The site on this target, the S subunit of a type I restriction enzyme from Bacteroidales, poses a problem of mixed chemistry. Its largely helical surface sets leucines and isoleucines beside charged and polar side chains, so a binder must cover nonpolar carbon while accommodating the charges around it. Our binder is an 85-residue, three-helix miniprotein. Every structure and binding outcome here comes from computation, with nothing measured.

Target: MNFIENNLGRIFSEAFHSGDPIKSEDINQNGLFPVFGGNGLRGYTDRYNQDGEYVIIGRQGAYCGNARYYKGKAFLTEHAIVAKPSSDYDVVYLSCLLSAINLSKFQGQSAQPGLSVKTLSNIEVRHHDCSTQKKIGSLLYNIDCKIALNRAINQNLAA

Starting binder: GSEKFDEFVEEMAEDAEDEAEELMEELEKLLKELKRLRKKGKGSEEEEEEAIREIKKVIIILLLFSGDDEAYLEYLMELVEENFR

Predicted structure:
């Protein structure tokens, strides 16, 4: 098991940028794809600007600095940052690594409020090699799967 | 919650051996709490999600803190899996 010194800009080489603006009238509960902003899930819409596996980092708002794993089509607003690594990395592992770092402490280090991708890109981290990431990511993902299954069972049994 | 946990992470550099012991104790406590919350009707989804987030943070920190010890990774994996059996 080996450790690698790296920075977020090099890790998230496939995409590392803010999302796009969206009008509130385009967000509703019956849309096909979730809309993620600075306060997390805002609702749903019928278009997407991201797909695959990636980390969502809150740029501003209540979830500034929060990192979460997502897989699938979603619309990220300008108050959220997509962080997508090359396929060698494990995205579940990286989402947990970023969650353990207090990213919100890096806000306000540029002329713009909130977190900037330029500031985030220079953050140095130590991480496991990619084969080890896959093992750790599988462990972490199984925890999430067990809880999601328990929730589904409870919803079906609720009066 | 996460603010207290972030403070704990920042203190790791001051006394690595004592922090590792505290992290392991915290992990065991969190796993017991998750098991309690998983019992039918005991915990809310929010409480379970918070416990899961804290467990994952502690696991990652322990693994970064422990270095390259494969036996330690296997131990943590077994400890977590036992919680779900």
């Amino acid at each position: 098991m080996n450790f690698i010194e790296n920075n977020l800009g090099r890790i998230f080489s496939e995409a590392f940028h803010s999302g796009d603006p969206i009008k509130s009238e385009d967000i509703n509960q019956n849309g096909l794809f979730p809309v993620f902003g600075g306060n997390g899930l805002r609702g749903y819409t019928d278009r997407y600007n991201q797909d695959g596996e990636y980390v969502i980092i809150g740029r501003q708002g209540a979830y500034c600095g929060n990192a979460r794993y997502y897989k699938g089509k979603a619309f990220l607003t300008e108050h959220a940052i997509v962080a997508k690594p090359s396929s060698d990395y494990d995205v579940v592992y990286l989402s947990c690594l970023l969650s353990a770092i207090n990213l919100s402490k890096f806000q306000g280090q540029s002329a713009q409020p909130g977190l900037s991708v330029k500031t985030l890109s220079n953050i140095e981290v130590r991480h496991h090699d990619c084969s080890t990431q896959k093992k750790i990511g599988s462990l972490l993902y199984n925890i999430d799967c067990k809880i999601a299954l328990n929730r589904a069972i409870n919803q079906n049994l609720a009066a | 919650g996460s603010e207290k946990f972030d403070e704990f992470v920042e203190e790791m550099a001051e006394d690595a051996e004592d922090e590792a012991e505290e992290l392991m104790e915290e992990l065991e406590k969190l796993l017991k709490e998750l098991k309690r919350l998983r019992k039918k009707g005991k915990g809310s989804e929010e409480e379970e999600e918070e416990a899961i987030r804290e467990i994952k943070k502690v696991i990652i920190i322990l693994l970064l803190f422990s270095g390259d010890d494969e036996a330690y990774l296997e131990y943590l994996m077994e400890l977590v899996e036992e919680n779900f059996r």

All mutations are in the binder. Each variant is built on and compared with the template, the best design so far.

## Variant 1: E48I+I52L+L64Y

Predicted affinity rises with E48I+I52L+L64Y, all in helix 2. E48 only grazed the target's I147, whereas I48 rests against its N150. Position 52 keeps target I147 and exchanges I143 for K146. Y64 gives up the leucine's contacts with target F3, H128 and the R126 backbone, and lies against L97.

Better nonpolar fit is a plausible cause, but the binder also shifts, and no single mutation can take the credit. This becomes the template.

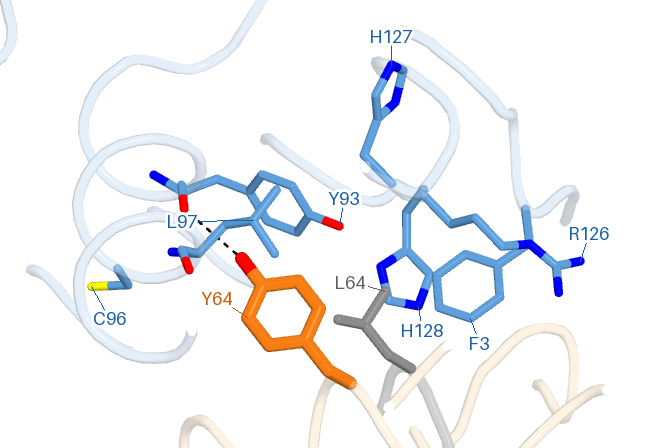
L64Y near target F3, L97 and H128, with the old side chain gray, the new one orange and target residues blue. The close-ups each come from a single predicted structure, whose polar contacts are dashed; the description keeps to bonds found in a majority of the models.

## Variant 2: L52K+L73Y

L52K+L73Y is predicted to bind far more weakly. L52 lay against target K146 and I147, while the lysine hardly reaches I143 and D144. In helix 3, Y73 leaves target M1 and I136 for K135 and L139, hydrogen-bonding to the K135 backbone. The binder moves, and its E45 and I48 lose target N150. Putting a charge in place of a well-packed leucine is a likely cost, though the mutations are not separated.

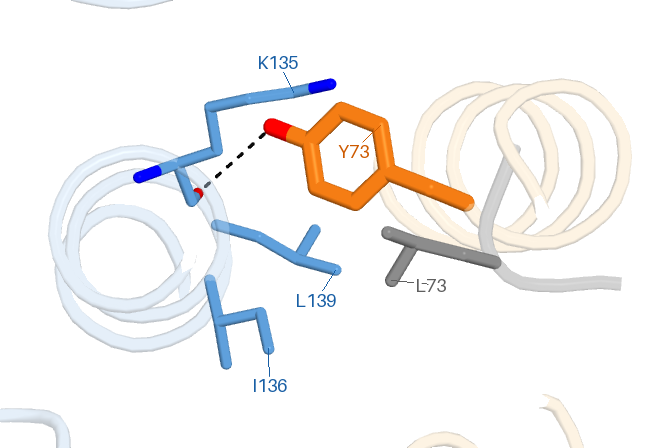
L73Y beside target K135, I136 and L139, with the old binder superimposed on the new pose.

## Variant 3: V9I+F84L

Computed binding goes up with V9I+F84L. Position 9, in helix 1, has no lasting target contact before or after. At the end of helix 3, L84 keeps the phenylalanine's contacts with target I143 and K146 and adds a backbone hydrogen bond with K146. Either that bond or altered packing within the binder could contribute. Both mutations join the template.

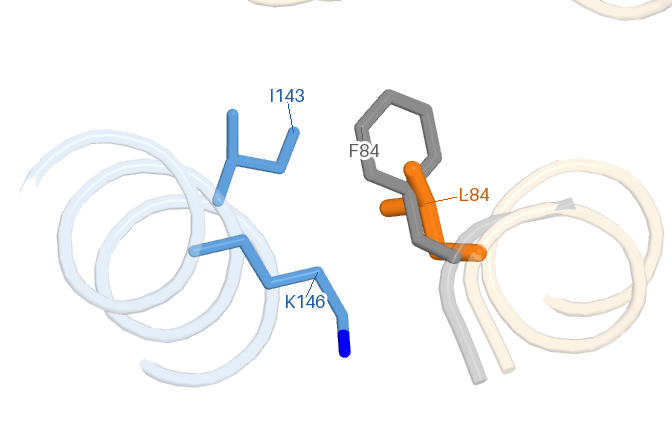
F84L beside target I143 and K146.

## Variant 4: I48V+M77W+L84F

I48V+M77W+L84F leaves predicted affinity about level. V48 still touches target N150, and W77 covers the same K135, I136 and L139 as methionine did. F84 keeps target I143 and K146 but loses the backbone hydrogen bond, and the pose shifts. These positions seem to tolerate changes in nonpolar size, although opposing effects could cancel. The template stays.

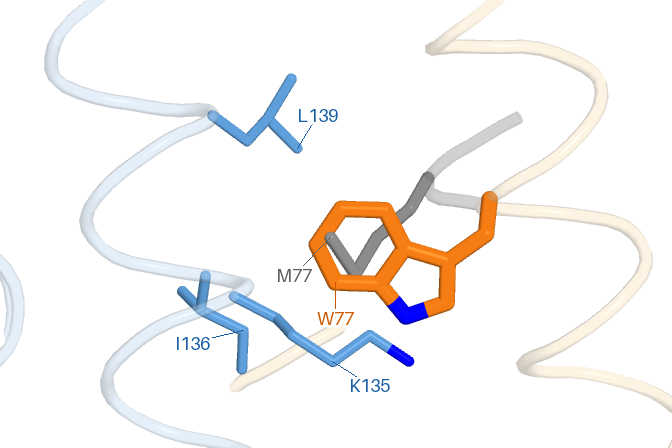
M77W against target K135, I136 and L139.

## Variant 5: R53K

With R53K, computed binding is essentially unchanged. The lysine, in helix 2, gains contact with target I147 but, like the arginine, holds a positive charge near target R151. The swap presumably leaves any repulsion in place, and it is not kept.

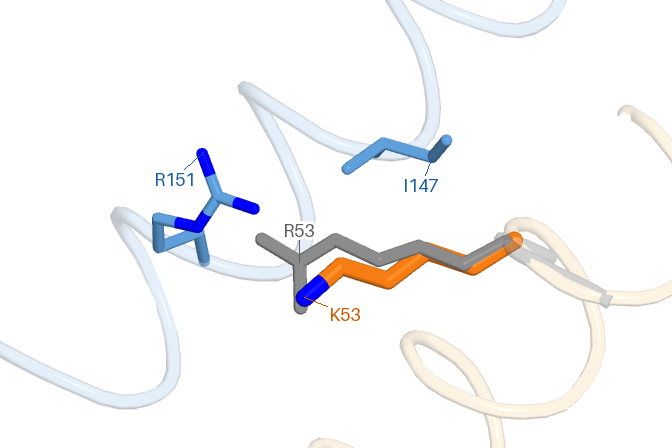
R53K near target I147 and R151.

## Variant 6: K56E+E70Y

Predicted affinity falls with K56E+E70Y. K56, in helix 2, formed a salt bridge with target D144. The glutamate still touches target I143 but now sets acid against acid. Y70, in helix 3, keeps target M1, hydrogen-bonds to its backbone and reaches T132. The charge reversal is the likelier culprit, since it turns attraction into repulsion.

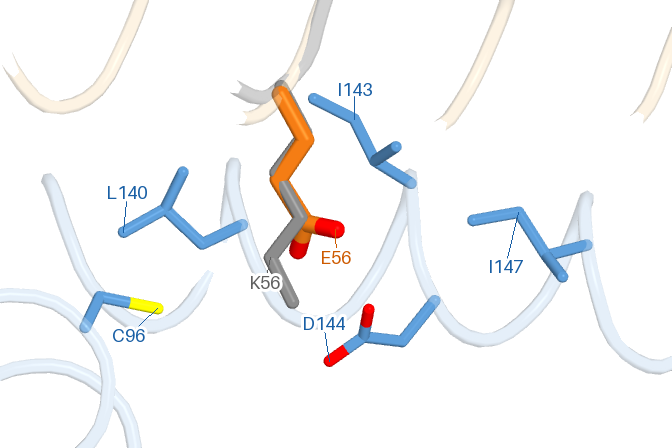
K56E near target I143 and D144.

## Variant 7: G1M+M77K

G1M+M77K is predicted to bind about as tightly as the template, and is set aside. The binder's first residue makes no stable target contact in either form. K77 retains target L139 but loses K135 and I136 as the pose shifts. Lysine's long carbon chain may partly stand in for methionine.

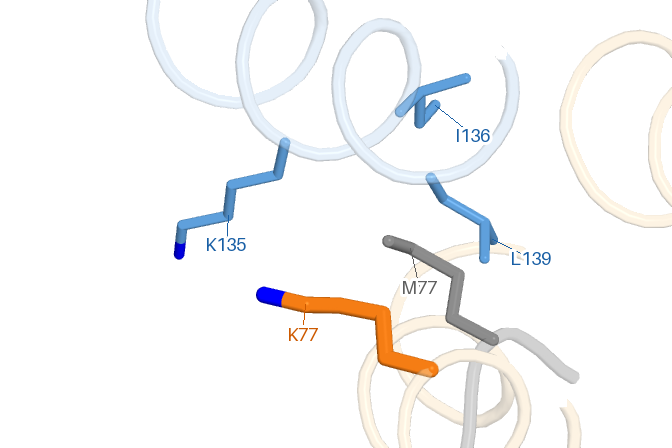
M77K near target K135, I136 and L139.

## Variant 8: F65S

F65S is predicted to bind more tightly. Neither side chain at this helix 2 position holds a contact with the target, so the effect appears indirect. The neighboring binder residue Y64 now lies against target Y93 and C96 and hydrogen-bonds to the Y93 backbone, while binder L63 leaves target I136.

Removing a bulky ring may let the helix end settle. However, Y64 also reached Y93 in variants 4 and 7 with no net gain, so that contact is an incomplete explanation. F65S enters the template.

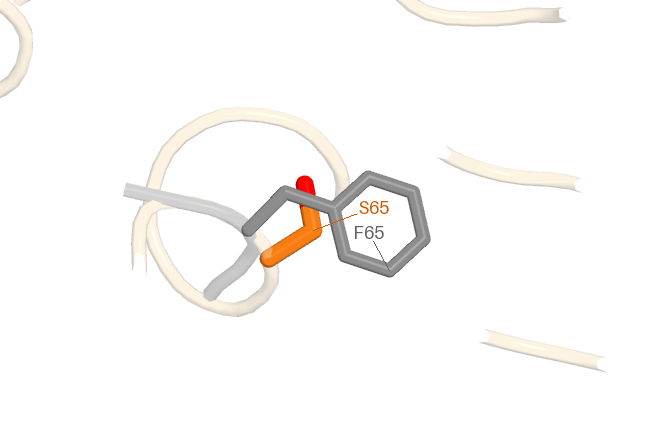
F65S, with no target residue close enough to be drawn.

## Variant 9: L73F

Computed binding holds steady with L73F. The ring keeps the leucine's contacts with target M1 and I136 and adds T132 and K135. Meanwhile target I136 gains binder L63 and loses binder M77. Packing seems to be redistributed without improving, and the template keeps leucine.

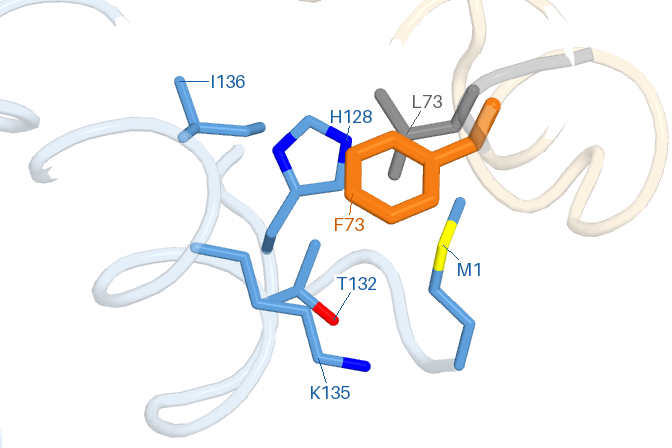
L73F among target M1, T132, K135 and I136.

## Variant 10: D69F+L73F

Computed binding goes down with D69F+L73F. D69, in the loop before helix 3, had no persistent target contact, whereas F69 covers target M1, T132 and I136. F73 trades target M1 for K135, and binder M77 loses target K135 and I136. Since L73F alone was neutral, D69F is implicated, perhaps by disturbing the loop or the seating of helix 3.

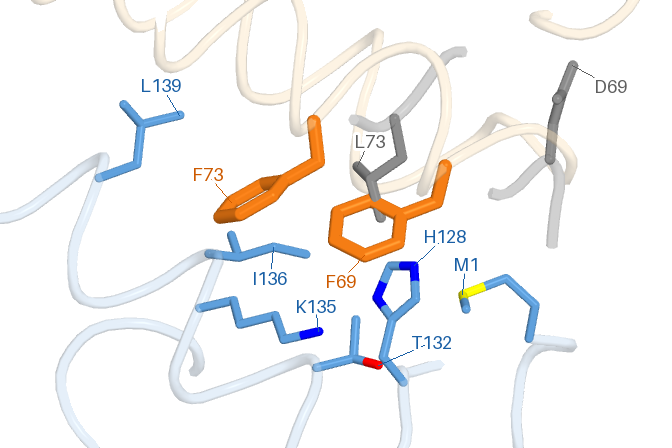
D69F and L73F near target M1, T132, K135 and I136.

## Variant 11: L73F+M77E

Predicted affinity falls sharply with L73F+M77E. F73 contacts target K135, I136 and L139, the patch M77 used to cover, while E77 merely brushes L139. The neutral result for L73F alone points to M77E. Lost packing is probably not the whole cause, because K77 also lost contacts and was tolerated. A shorter, negatively charged side chain seems particularly ill-suited to this largely nonpolar patch.

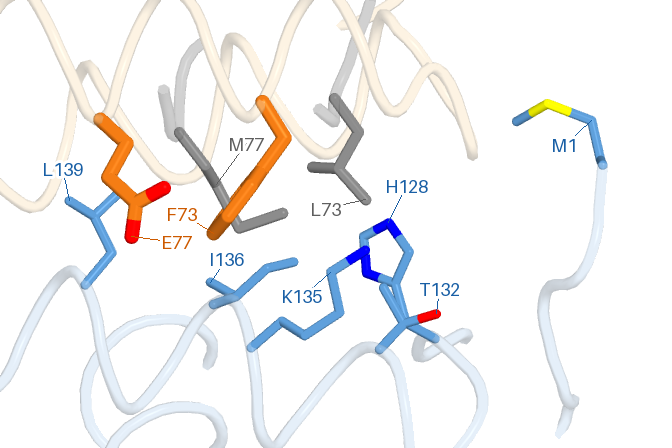
L73F and M77E near target K135, I136 and L139.

## Variant 12: K56E

On its own, K56E is predicted to bind more weakly. Contact with target I143 survives, but the salt bridge to D144 again gives way to a pairing of like charges. This isolates the mutation suspected in variant 6 and supports an electrostatic explanation.

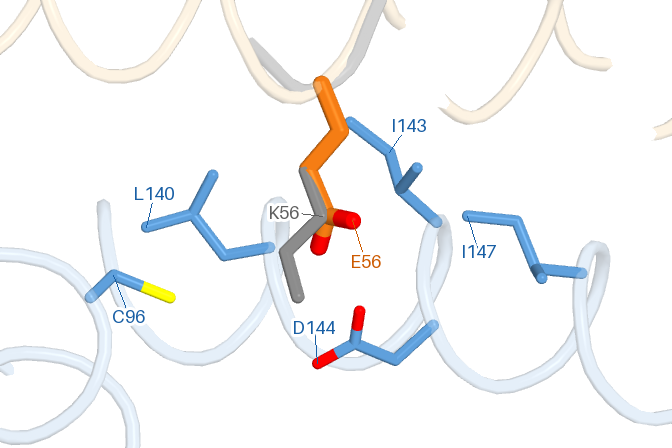
K56E beside target L140, I143 and D144.

## Variant 13: L73F+E81K

L73F+E81K makes little difference to predicted affinity. F73 adds target T132 to M1 and I136. Further along helix 3, K81 largely loses the glutamate's contact with target L139. Position 81 had no salt bridge to break, which may explain why charge reversal is tolerated here. Neither mutation is kept.

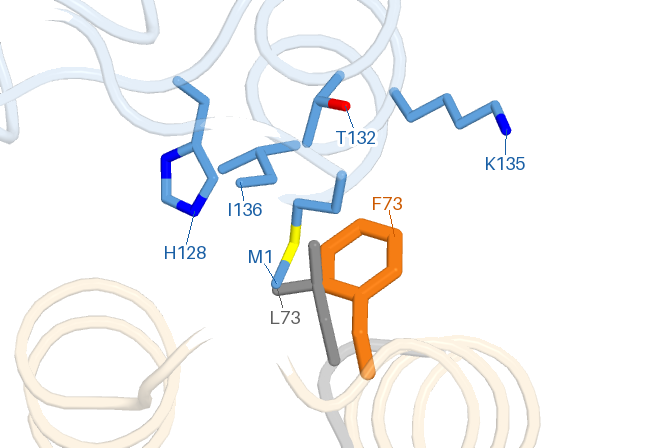
L73F near target M1, H128, T132 and I136.

## Variant 14: K57V+I60V+D69F

Computed binding goes down with K57V+I60V+D69F. In helix 2, the smaller V60 keeps target L140 but loses C96. Positions 57 and 69 have no sustained target contact before or after, so the contacts explain little. D69F has now appeared in two variants with weaker predicted binding, although valine's low helix propensity could also matter.

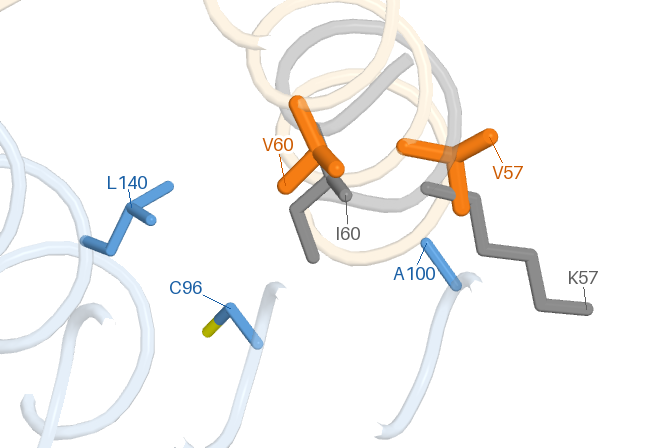
K57V and I60V near target C96, A100 and L140.

## Variant 15: I60V

I60V alone leaves computed binding much as it was, and is not adopted. Valine again keeps target L140 and loses C96, so this C96 contact appears dispensable. The predicted decline in variant 14 therefore more likely involves K57V, D69F or the combination.

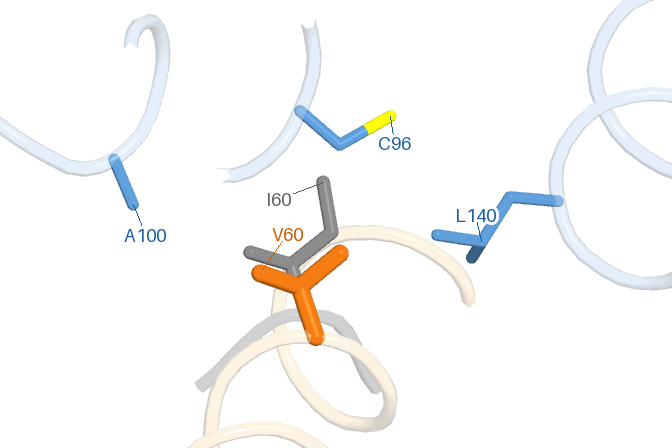
I60V near target C96, A100 and L140.

## What this target wants from a binder

The best design is variant 8, carrying V9I+E48I+I52L+L64Y+F65S+F84L. Its modelled interface is confident, and it is predicted to bind far more tightly than the starting binder.

Final binder: GSEKFDEFIEEMAEDAEDEAEELMEELEKLLKELKRLRKKGKGSEEEIEEALREIKKVIIILLYSSGDDEAYLEYLMELVEENLR

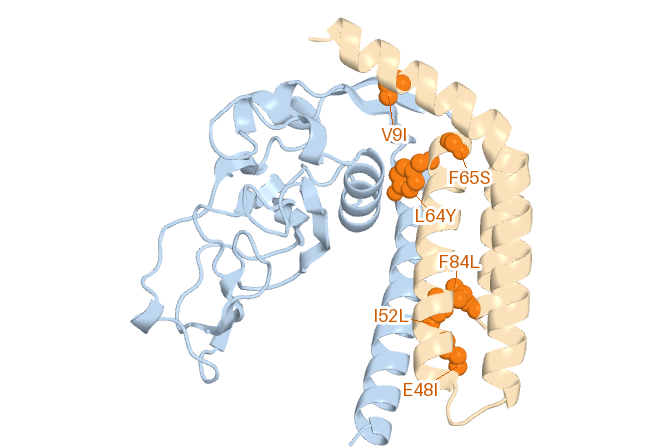
The final complex, with the target pale blue, the binder pale orange and side chains that differ from the start as orange spheres.

The predictions favor nonpolar side chains from helices 2 and 3 laid along the target's helical face. Binder L52 meets target K146 and I147, I60 meets L140, L73 meets M1 and I136, M77 meets K135, I136 and L139, and L84 meets I143 and K146. Size is somewhat flexible at 60, 73, 77 and 84, and extra bulk brings no evident gain. Binder Y64 fits against target Y93, C96 and L97, with serine preferred to phenylalanine next door at 65.

Charge matters most clearly at binder position 56, where the models favor a lysine paired with target D144. Binder E49 also forms a salt bridge with target R151, though it was never varied. The predictions argue against glutamate at 56 or 77 and, less certainly, against lysine at 52 or phenylalanine at 69.